# Design review: a minibinder against a DUF3168 domain-containing protein

Target, a DUF3168 domain-containing protein: MSIQAHADAILARLRATANLTVYPEPDSPAQVPAGAEPPYVSVHITTRYDLGPSLAMESGRAVTTVTCHCVGGNAIAARAVAQLVSGALLDFVPTIAGRTCWPIRQDPVDNPPRPDESTGQLVMDLVAQYRLETLPG

Starting minibinder: MSEAERRILRRLREDPELLKDFLRYPNLFDEALREARRRSGGGDEEIAELAFRLFIRKARAQIAREAS

The predicted pose of the binder on its target:
């Protein structure tokens, strides 16, 4: 419930965004399918808990890091994807059962779009990073 | 990022239909932007505006070819 619920909330918000293709797709084992055509965002989500009043993992403060690979056929397209992601996530307050959520903030990652051939096609990849903090209750 | 690029991104933020076409055909926009920079004697606003006019023409032609 807890870790997956954080990821589910983030992905649901991104998937509700018009003109934005989001990976991974629901119920897909692949992060990015072979032959995926830009534009898209590839999202990696990690949740870590601080120690809370009990040893149960969910009893503490949670910090969720959202790493968004904003992919376009060229640098401007990658930046346009990043604008869509920012519009969806920045200052958004998710609803997660059993958690009080703070507005999502952007971490200071200022990388220009970089060429990437890891999917078998040359694309431009801009990394944007966001943080969600939640408390139990 | 250049001032022309910032104006381009602002315009795309303001016009969802243009953004949809831009995301589908980003290479056509690159062509249009290069042409606009060659043709314009003006500043960044004139370059961005010309690039979008050229892009829309190129995108419409490409859509028509794909529909045939």
């Amino acid at each position: 419930m807890s870790i997956q619920a954080h990821a589910d909330a983030i992905l649901a918000r991104l998937r509700a965004t018009a003109n934005l293709t989001v990976y991974p797709e629901p119920d897909s084992p692949a992060q990015v399918p072979a032959g995926a055509e830009p534009p898209y965002v590839s999202v990696h989500i990690t949740t870590r808990y601080d120690l809370g009043p009990s040893l149960a993992m969910e009893s503490g403060r949670a910090v969720t890091t959202v790493t968004c690979h904003c992919v376009g056929g060229n640098a401007i397209a990658a930046r346009a994807v990043a604008q869509l992601v920012s519009g969806a996530l920045l200052d958004f307050v998710p609803t997660i059962a059993g958690r009080t959520c703070w507005p999502i903030r952007q971490d200071p990652v200022d990388n220009p779009p970089r060429p990437d051939e890891s999917t078998g096609q040359l694309v431009m990849d801009l990394v944007a990073q966001y943080r969600l903090e939640t408390l139990p209750g | 990022m250049s001032e022309a690029e910032r104006r381009i991104l602002r315009r795309l933020r303001e016009d969802p239909e243009l953004l949809k076409d831009f995301l589908r055909y980003p290479n056509l926009f690159d062509e249009a932007l290069r042409e606009a920079r060659r043709r314009s004697g003006g500043g960044d606003e004139e370059i961005a505006e010309l690039a979008f006019r050229l892009f829309i023409r190129k995108a419409r032609a490409q859509i028509a070819r794909e529909a045939s």

Nothing here was measured in an experiment; all structures and binding outcomes are computational predictions.

## Binder contacts along the target helix and its neighboring loops

The first candidate changed the binder's R to L at position 13, K to Y at position 20 and D to R at position 30. It came out far behind the starting design in the prediction. Binder R13 had hydrogen-bonded to target Q83 and binder D30 to target N74, while binder K20 had only grazed target N19. Losing both polar partners may have mattered, but the candidate could not be placed reliably on the target, so its new contacts were unknown.

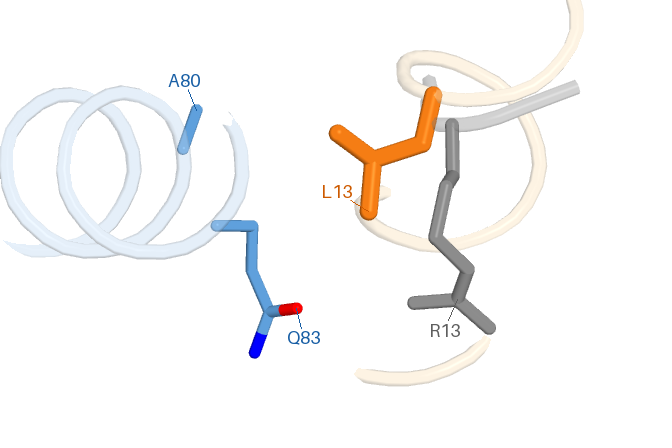
R to L at position 13 near target A80 and Q83, with the old side chain gray, the new one orange and target residues blue. These views use one predicted model apiece and draw its polar contacts as dashes; some don't hold up in repeat predictions, and the text doesn't count them.

Mutating E to R at position 5, L to I at position 9 and F to Y at position 22 also put the prediction far behind the start. All three original residues had rested on the target helix, together covering its I76, A77, R79, A80 and Q83. No dependable complex emerged to show whether the reversed charge, altered branching or added hydroxyl was responsible.

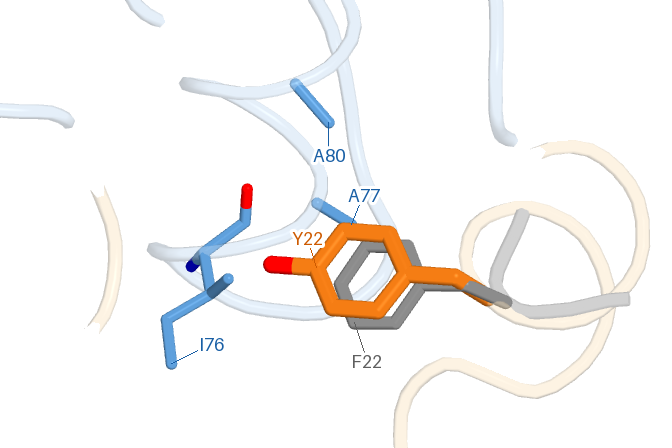
F to Y at position 22, overlaid on the earlier pose, with target I76, A77 and A80.

With M to H at position 1, L to G at position 9 and P to V at position 16, the next candidate came out far behind. Binder M1 had touched target R79, binder L9 had covered target R79, A80 and Q83, and binder P16 had skimmed target N19. The new placement was uncertain, though glycine plausibly both removed packing and loosened the binder's first helix.

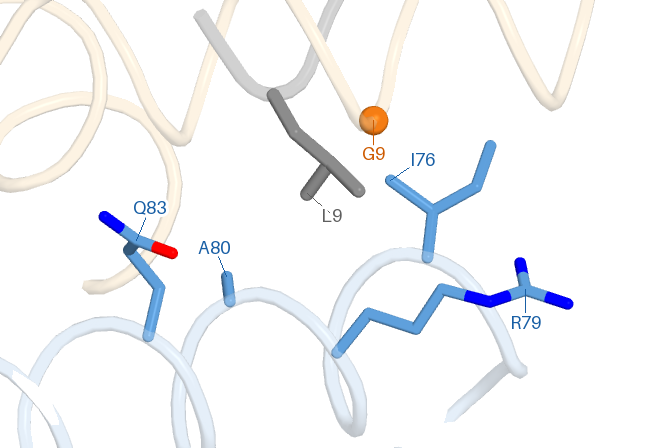
L to G at position 9, facing target I76, R79, A80 and Q83.

A candidate combining L to V at position 19, K to T at position 20 and F to V at position 22 fell far behind in the prediction. Binder L19 had met target L84, and binder F22 had lain over target I76, A77 and A80. Shorter, beta-branched residues reach less far and suit helices less well, a possible explanation that the unresolved complex could not confirm.

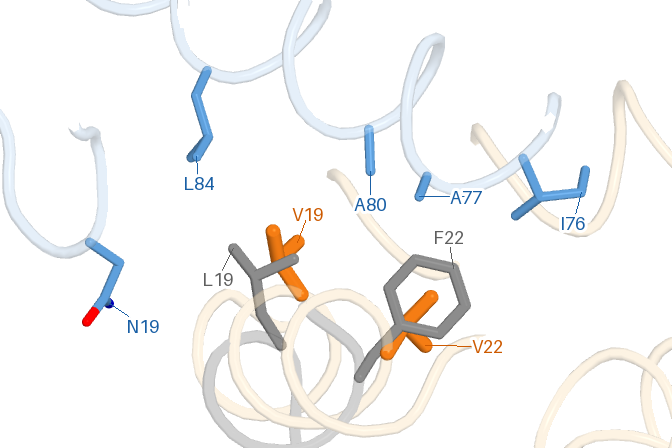
L to V at position 19 and F to V at position 22, with target N19, I76, A77, A80 and L84.

Next came L to Y at position 9, R to L at position 13 and D to S at position 30, which finished far behind the start. The mutations put a bulky ring where leucine had fitted against target A80 and replaced the side chains that had bonded to target Q83 and N74. Either change could have hurt; the modelled arrangement was too uncertain to tell.

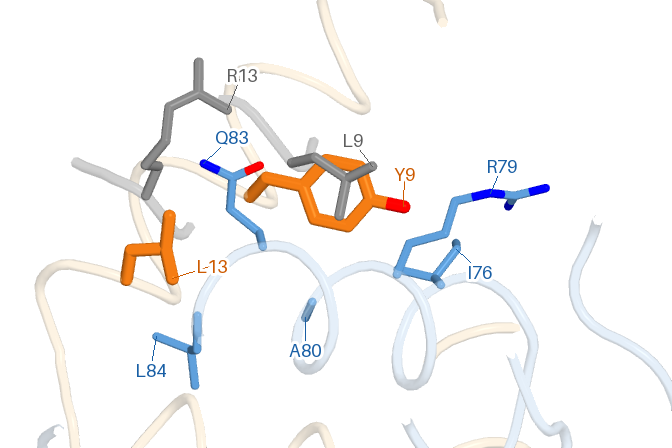
L to Y at position 9 and R to L at position 13, beside target R79, A80, Q83 and L84.

Changing M to D at position 1, L to I at position 9 and P to L at position 26 left the candidate far behind. Binder M1 and L9 had shared target R79, and the backbone of binder P26 had hydrogen-bonded to target N74. Aspartate can pair with arginine, but there was no trustworthy structure to support such a pairing here.

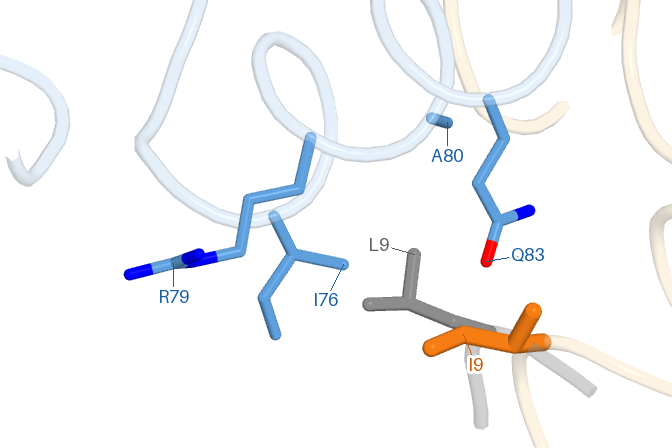
L to I at position 9, superimposed on the earlier pose, with target I76, R79, A80 and Q83.

The combination of E to V at position 5, I to M at position 8 and P to F at position 26 came out far behind as well. Binder E5 and I8 had both leaned on target I76. The binder's placement became unclear, perhaps because that packing was disturbed or because phenylalanine crowded the target loop at N74.

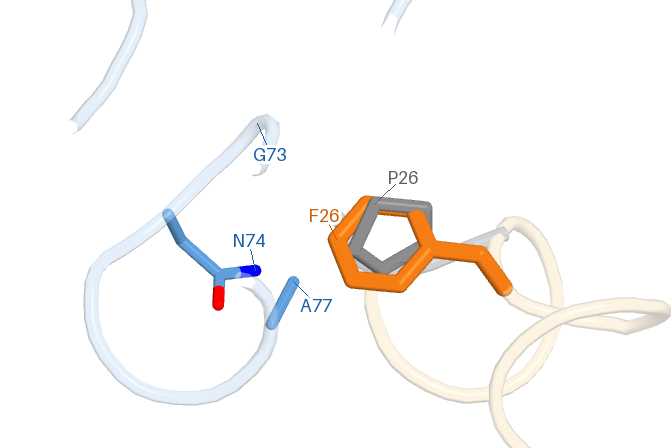
P to F at position 26, next to target G73, N74 and A77.

## The hydrophobic surface around target P39, A80 and L84

A candidate with R to M at position 13, L to F at position 23 and N to R at position 27 came out far ahead in the prediction and became the best design so far. Binder M13 traded arginine's hydrogen bond to target Q83 for packing against target A80 and Q83. Binder F23 kept leucine's contact with target P39 and also reached target A77, A80, V81 and L84. Binder R27 made no lasting contact, where asparagine had brushed target G73 and N74.

Elsewhere, binder L9 lost its backbone hydrogen bond to target Q83, and binder F22 lost touch with target A80. Better coverage of nonpolar surface probably outweighed these losses, although no mutation could be credited alone. All three were carried forward.

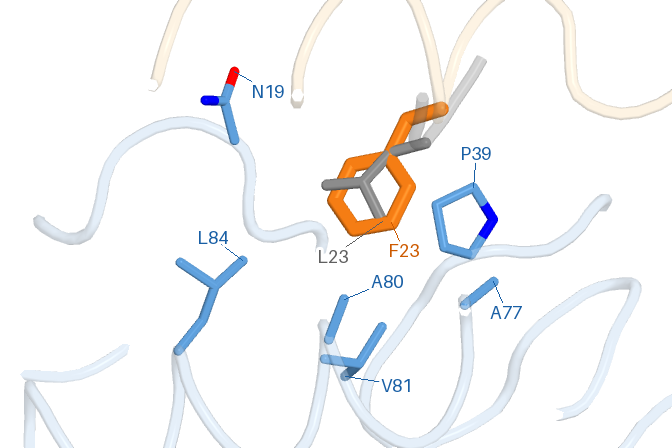
L to F at position 23, among target N19, P39, A77, A80, V81 and L84.

On that background, E to T at position 5, L to W at position 9 and F to G at position 23 landed far behind. Glycine removed the ring that had spanned target P39 and the target helix, and tryptophan may have been too large for leucine's place against target R79, A80 and Q83. Without a reliable complex, the fate of binder position 5's contact with target I76 was unknown.

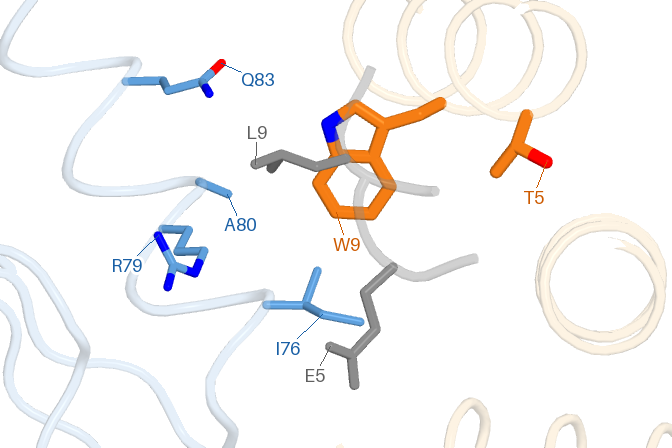
L to W at position 9 and E to T at position 5, overlaid on the earlier pose, with target I76, R79, A80 and Q83.

The next candidate carried K to R at position 20, F to L at position 23 and A to M at position 48, and it came out ahead. Binder R20 settled against target N19, which lysine had hardly reached. The restored binder L23 touched only target P39 and A77, and position 48 stayed off the interface. Arginine's reach may have compensated for the smaller footprint, and the earlier gain evidently could survive without phenylalanine. This became the best design so far.

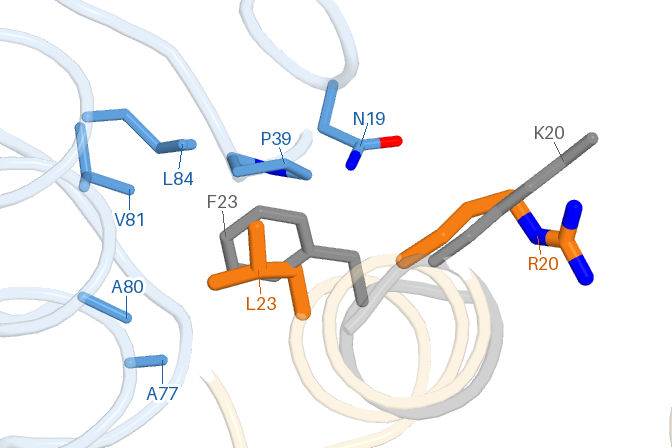
F to L at position 23 and K to R at position 20, with target N19, P39, A77, A80, V81 and L84.

Mutating L to Q at position 9, L to F at position 23 and D to Y at position 30 sent the prediction far behind that design. Binder F23 regained its broad contacts, and binder Q9 and Y30 hydrogen-bonded to the backbones of target R79 and G73, respectively. However, binder Q9 gave up leucine's packing against target A80 and Q83, and binder P26 came away from target G73 and N74. The new hydrogen bonds apparently did not make up for the lost fit.

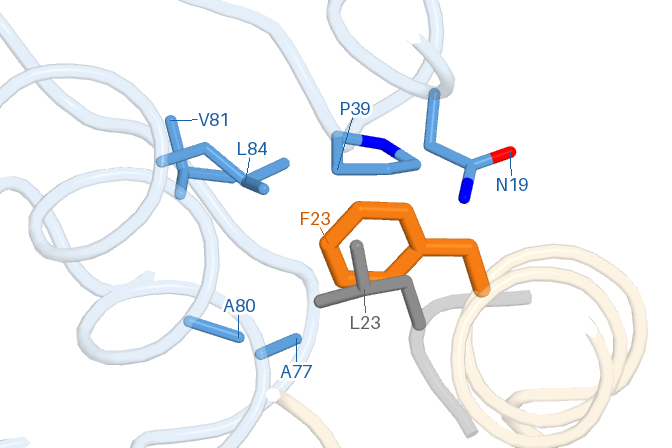
L to F at position 23, shown against target N19, P39, A77, A80, V81 and L84.

## The target loop at G73 and N74 and the adjoining helix turn

Another candidate joined L to F at position 23 with P to I at position 26 and D to K at position 30; it came out far behind. Binder P26 had sat against target G73 and N74, with binder D30 only skirting the latter. Isoleucine may have fitted this close approach poorly, but no convincing binding arrangement was predicted.

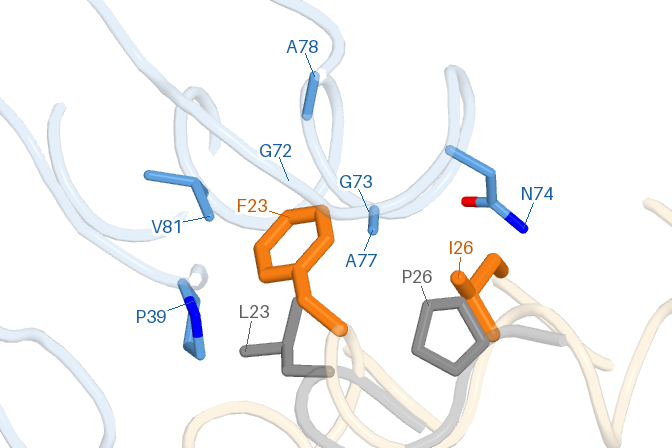
L to F at position 23 and P to I at position 26, placed on the earlier pose, with target P39, G73, N74, A77 and V81.

With E to V at position 5, P to T at position 26 and D to Y at position 30, the prediction again fell far behind. Beta-branched residues replaced binder E5, against target I76, and binder P26, against the target loop. They might have disrupted either contact, though the binder's position was too doubtful to say.

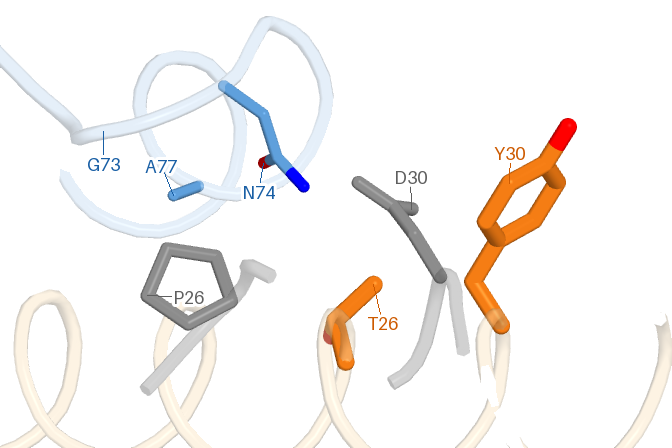
D to Y at position 30 and P to T at position 26, overlaid on the earlier pose, with target G73, N74 and A77.

Changing L to R at position 12, R to Y at position 20 and F to D at position 22 put the candidate far behind. Binder F22 had covered target I76 and A77, binder L12 had lightly touched target I76, and binder R20 had met target N19. Charges beside a nonpolar patch were a likely liability, although the new contacts could not be established.

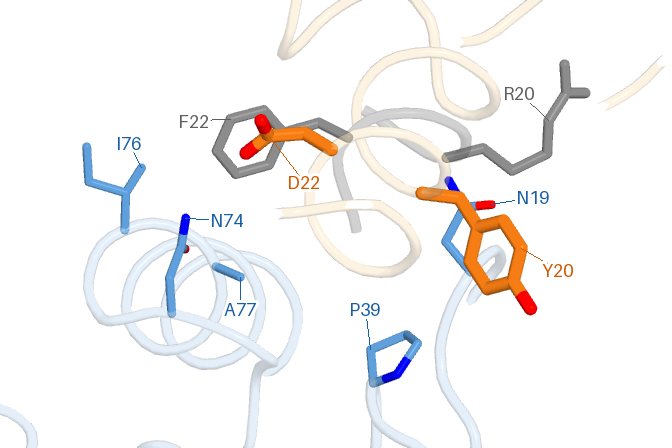
F to D at position 22 and R to Y at position 20, superimposed on the earlier pose, with target N19, P39, N74, I76 and A77.

The set of A to L at position 4, R to A at position 7 and P to A at position 26 came out ahead in the prediction. Binder positions 4 and 7 had no consistent target contact before or after. Binder A26 kept proline's packing against target G73 and N74 and added a backbone hydrogen bond to the latter, as position 26 had made in the starting design. Binder D30 also closed in on target N74. A small residue may have let the binder's third helix seat better, though the other mutations could have helped indirectly. All three entered the best design so far.

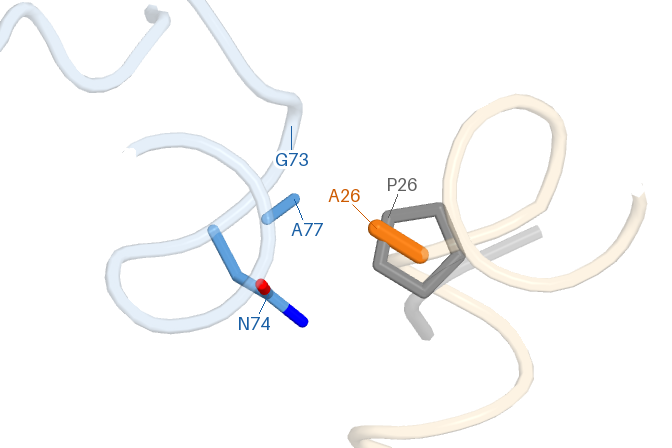
P to A at position 26, beside target G73, N74 and A77.

From there, E to N at position 5, L to I at position 23 and A to K at position 26 came out far behind. The replaced residues had touched target I76, target P39 and A77, and the target's G73 and N74 loop, respectively. Lysine was perhaps too long for alanine's place, but the candidate had no well-defined placement in which to check this.

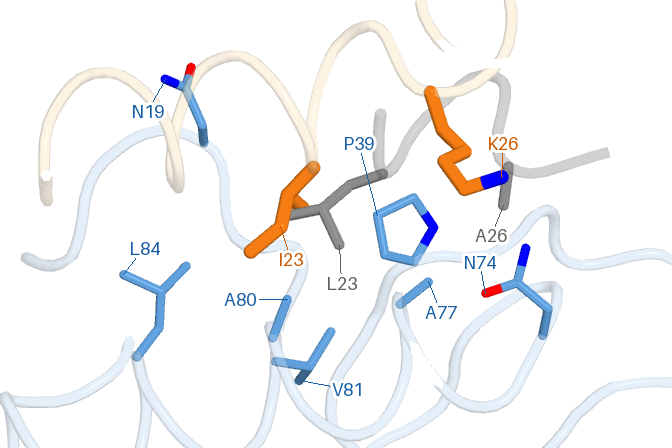
L to I at position 23 and A to K at position 26, near target P39, N74, A77 and V81.

A candidate bearing L to F at position 23, A to S at position 26 and D to N at position 30 finished behind the best design so far. Binder F23 spread across target N19, P39, A77, A80, V81 and L84, and binder P16 gained a backbone hydrogen bond to target N19. Yet binder S26 scarcely reached target N74, and binder N30 kept a hydrogen bond to it without the packing. Binder R27 also lost a hydrogen bond it had by then formed to the backbone of target L122. The looser fit at these loops seemed to outweigh the added contacts.

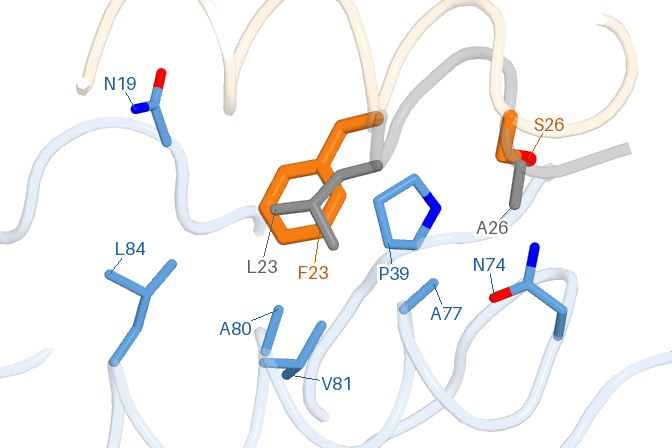
L to F at position 23 and A to S at position 26, with target N19, P39, N74, A77 and L84.

## Packing from target N74 to L84

Mutating L to F at position 9, M to E at position 13 and F to Y at position 22 left the prediction far behind. Binder Y22 retained target I76 and A77 and added a hydrogen bond to target N74. However, binder F9 lost target Q83, binder E13 abandoned methionine's contacts with target A80, Q83 and L84, and binder L19 parted from target L84. Uncovering this end of the target helix was the likely cost.

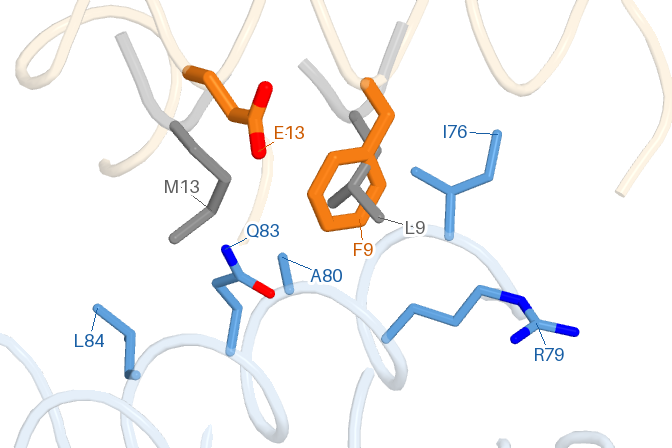
L to F at position 9 and M to E at position 13, facing target I76, R79, A80, Q83 and L84.

With D to N at position 30, A to F at position 51 and A to M at position 59, the candidate came out far behind. Binder N30 no longer held target N74, and positions 51 and 59 remained off the interface. Binder L9 and F29 picked up target I76, and binder F29 also met target N74. Meanwhile, binder I8 and A26 lost their packing against target I76 and N74, respectively, and binder R27 lost its bond to target L122. Since asparagine had kept its hydrogen bond in an earlier candidate, the larger residues in the binder's fourth helix may have shifted the fold.

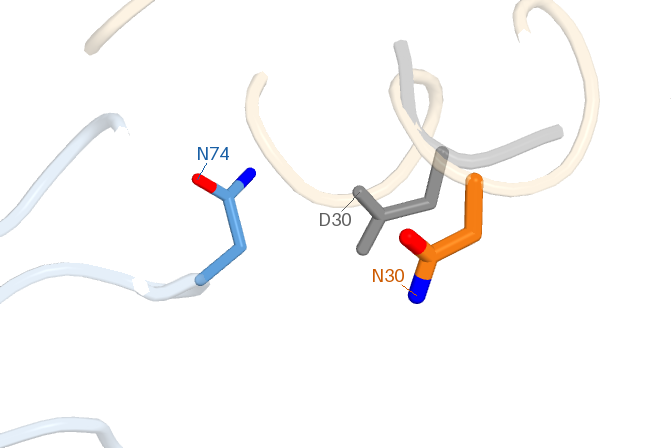
D to N at position 30, beside target N74.

## The interface as a whole

The best design overall was the candidate that introduced binder L4, A7 and A26, having inherited M13, R20, R27 and M48. It came out far ahead of the start, with a confidently predicted interface.

Final design: MSELERAILRRLMEDPELLRDFLRYARLFDEALREARRRSGGGDEEIMELAFRLFIRKARAQIAREAS

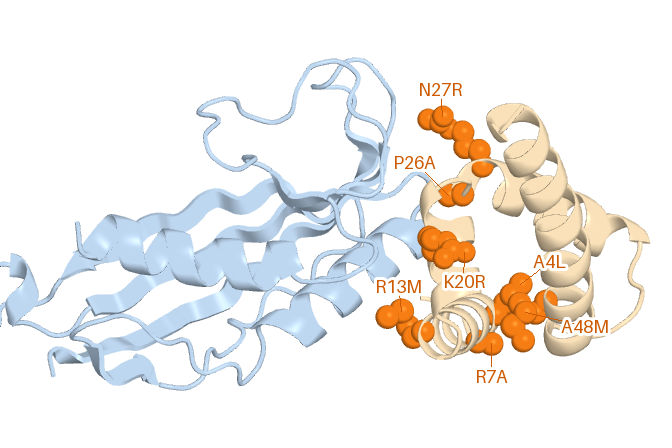
The final complex, with the target pale blue, the binder pale orange and side chains that differ from the start as orange spheres.

The predictions favored a largely nonpolar cover over the target helix. Binder E5, I8 and F22 surrounded target I76, binder M1 and L9 met target R79, and binder L9, M13 and L19 together covered target A80, Q83 and L84. The preferred combination had leucine at position 9, a flexible hydrophobic residue at 13 and phenylalanine at 22. At position 23, leucine sufficed against target P39 and A77; phenylalanine touched more surface but appeared in both winning and losing candidates.

At the target's loops, the predictions favored a small residue at binder position 26 and aspartate at 30, both packing against and hydrogen-bonding to target N74. Arginines at binder positions 20 and 27 reached target N19 and the backbone of target L122, respectively.

The predictions disfavored candidates with acidic residues at binder positions 13 or 22, glycine at 9 or 23, aromatic or polar residues at 9, large residues at 26, or added bulk at 51 and 59. Because mutations always came in groups, these preferences remain inferences. Overall, the favored designs held the target's helix and its N74 loop at once, and extra contacts did not rescue candidates that loosened either.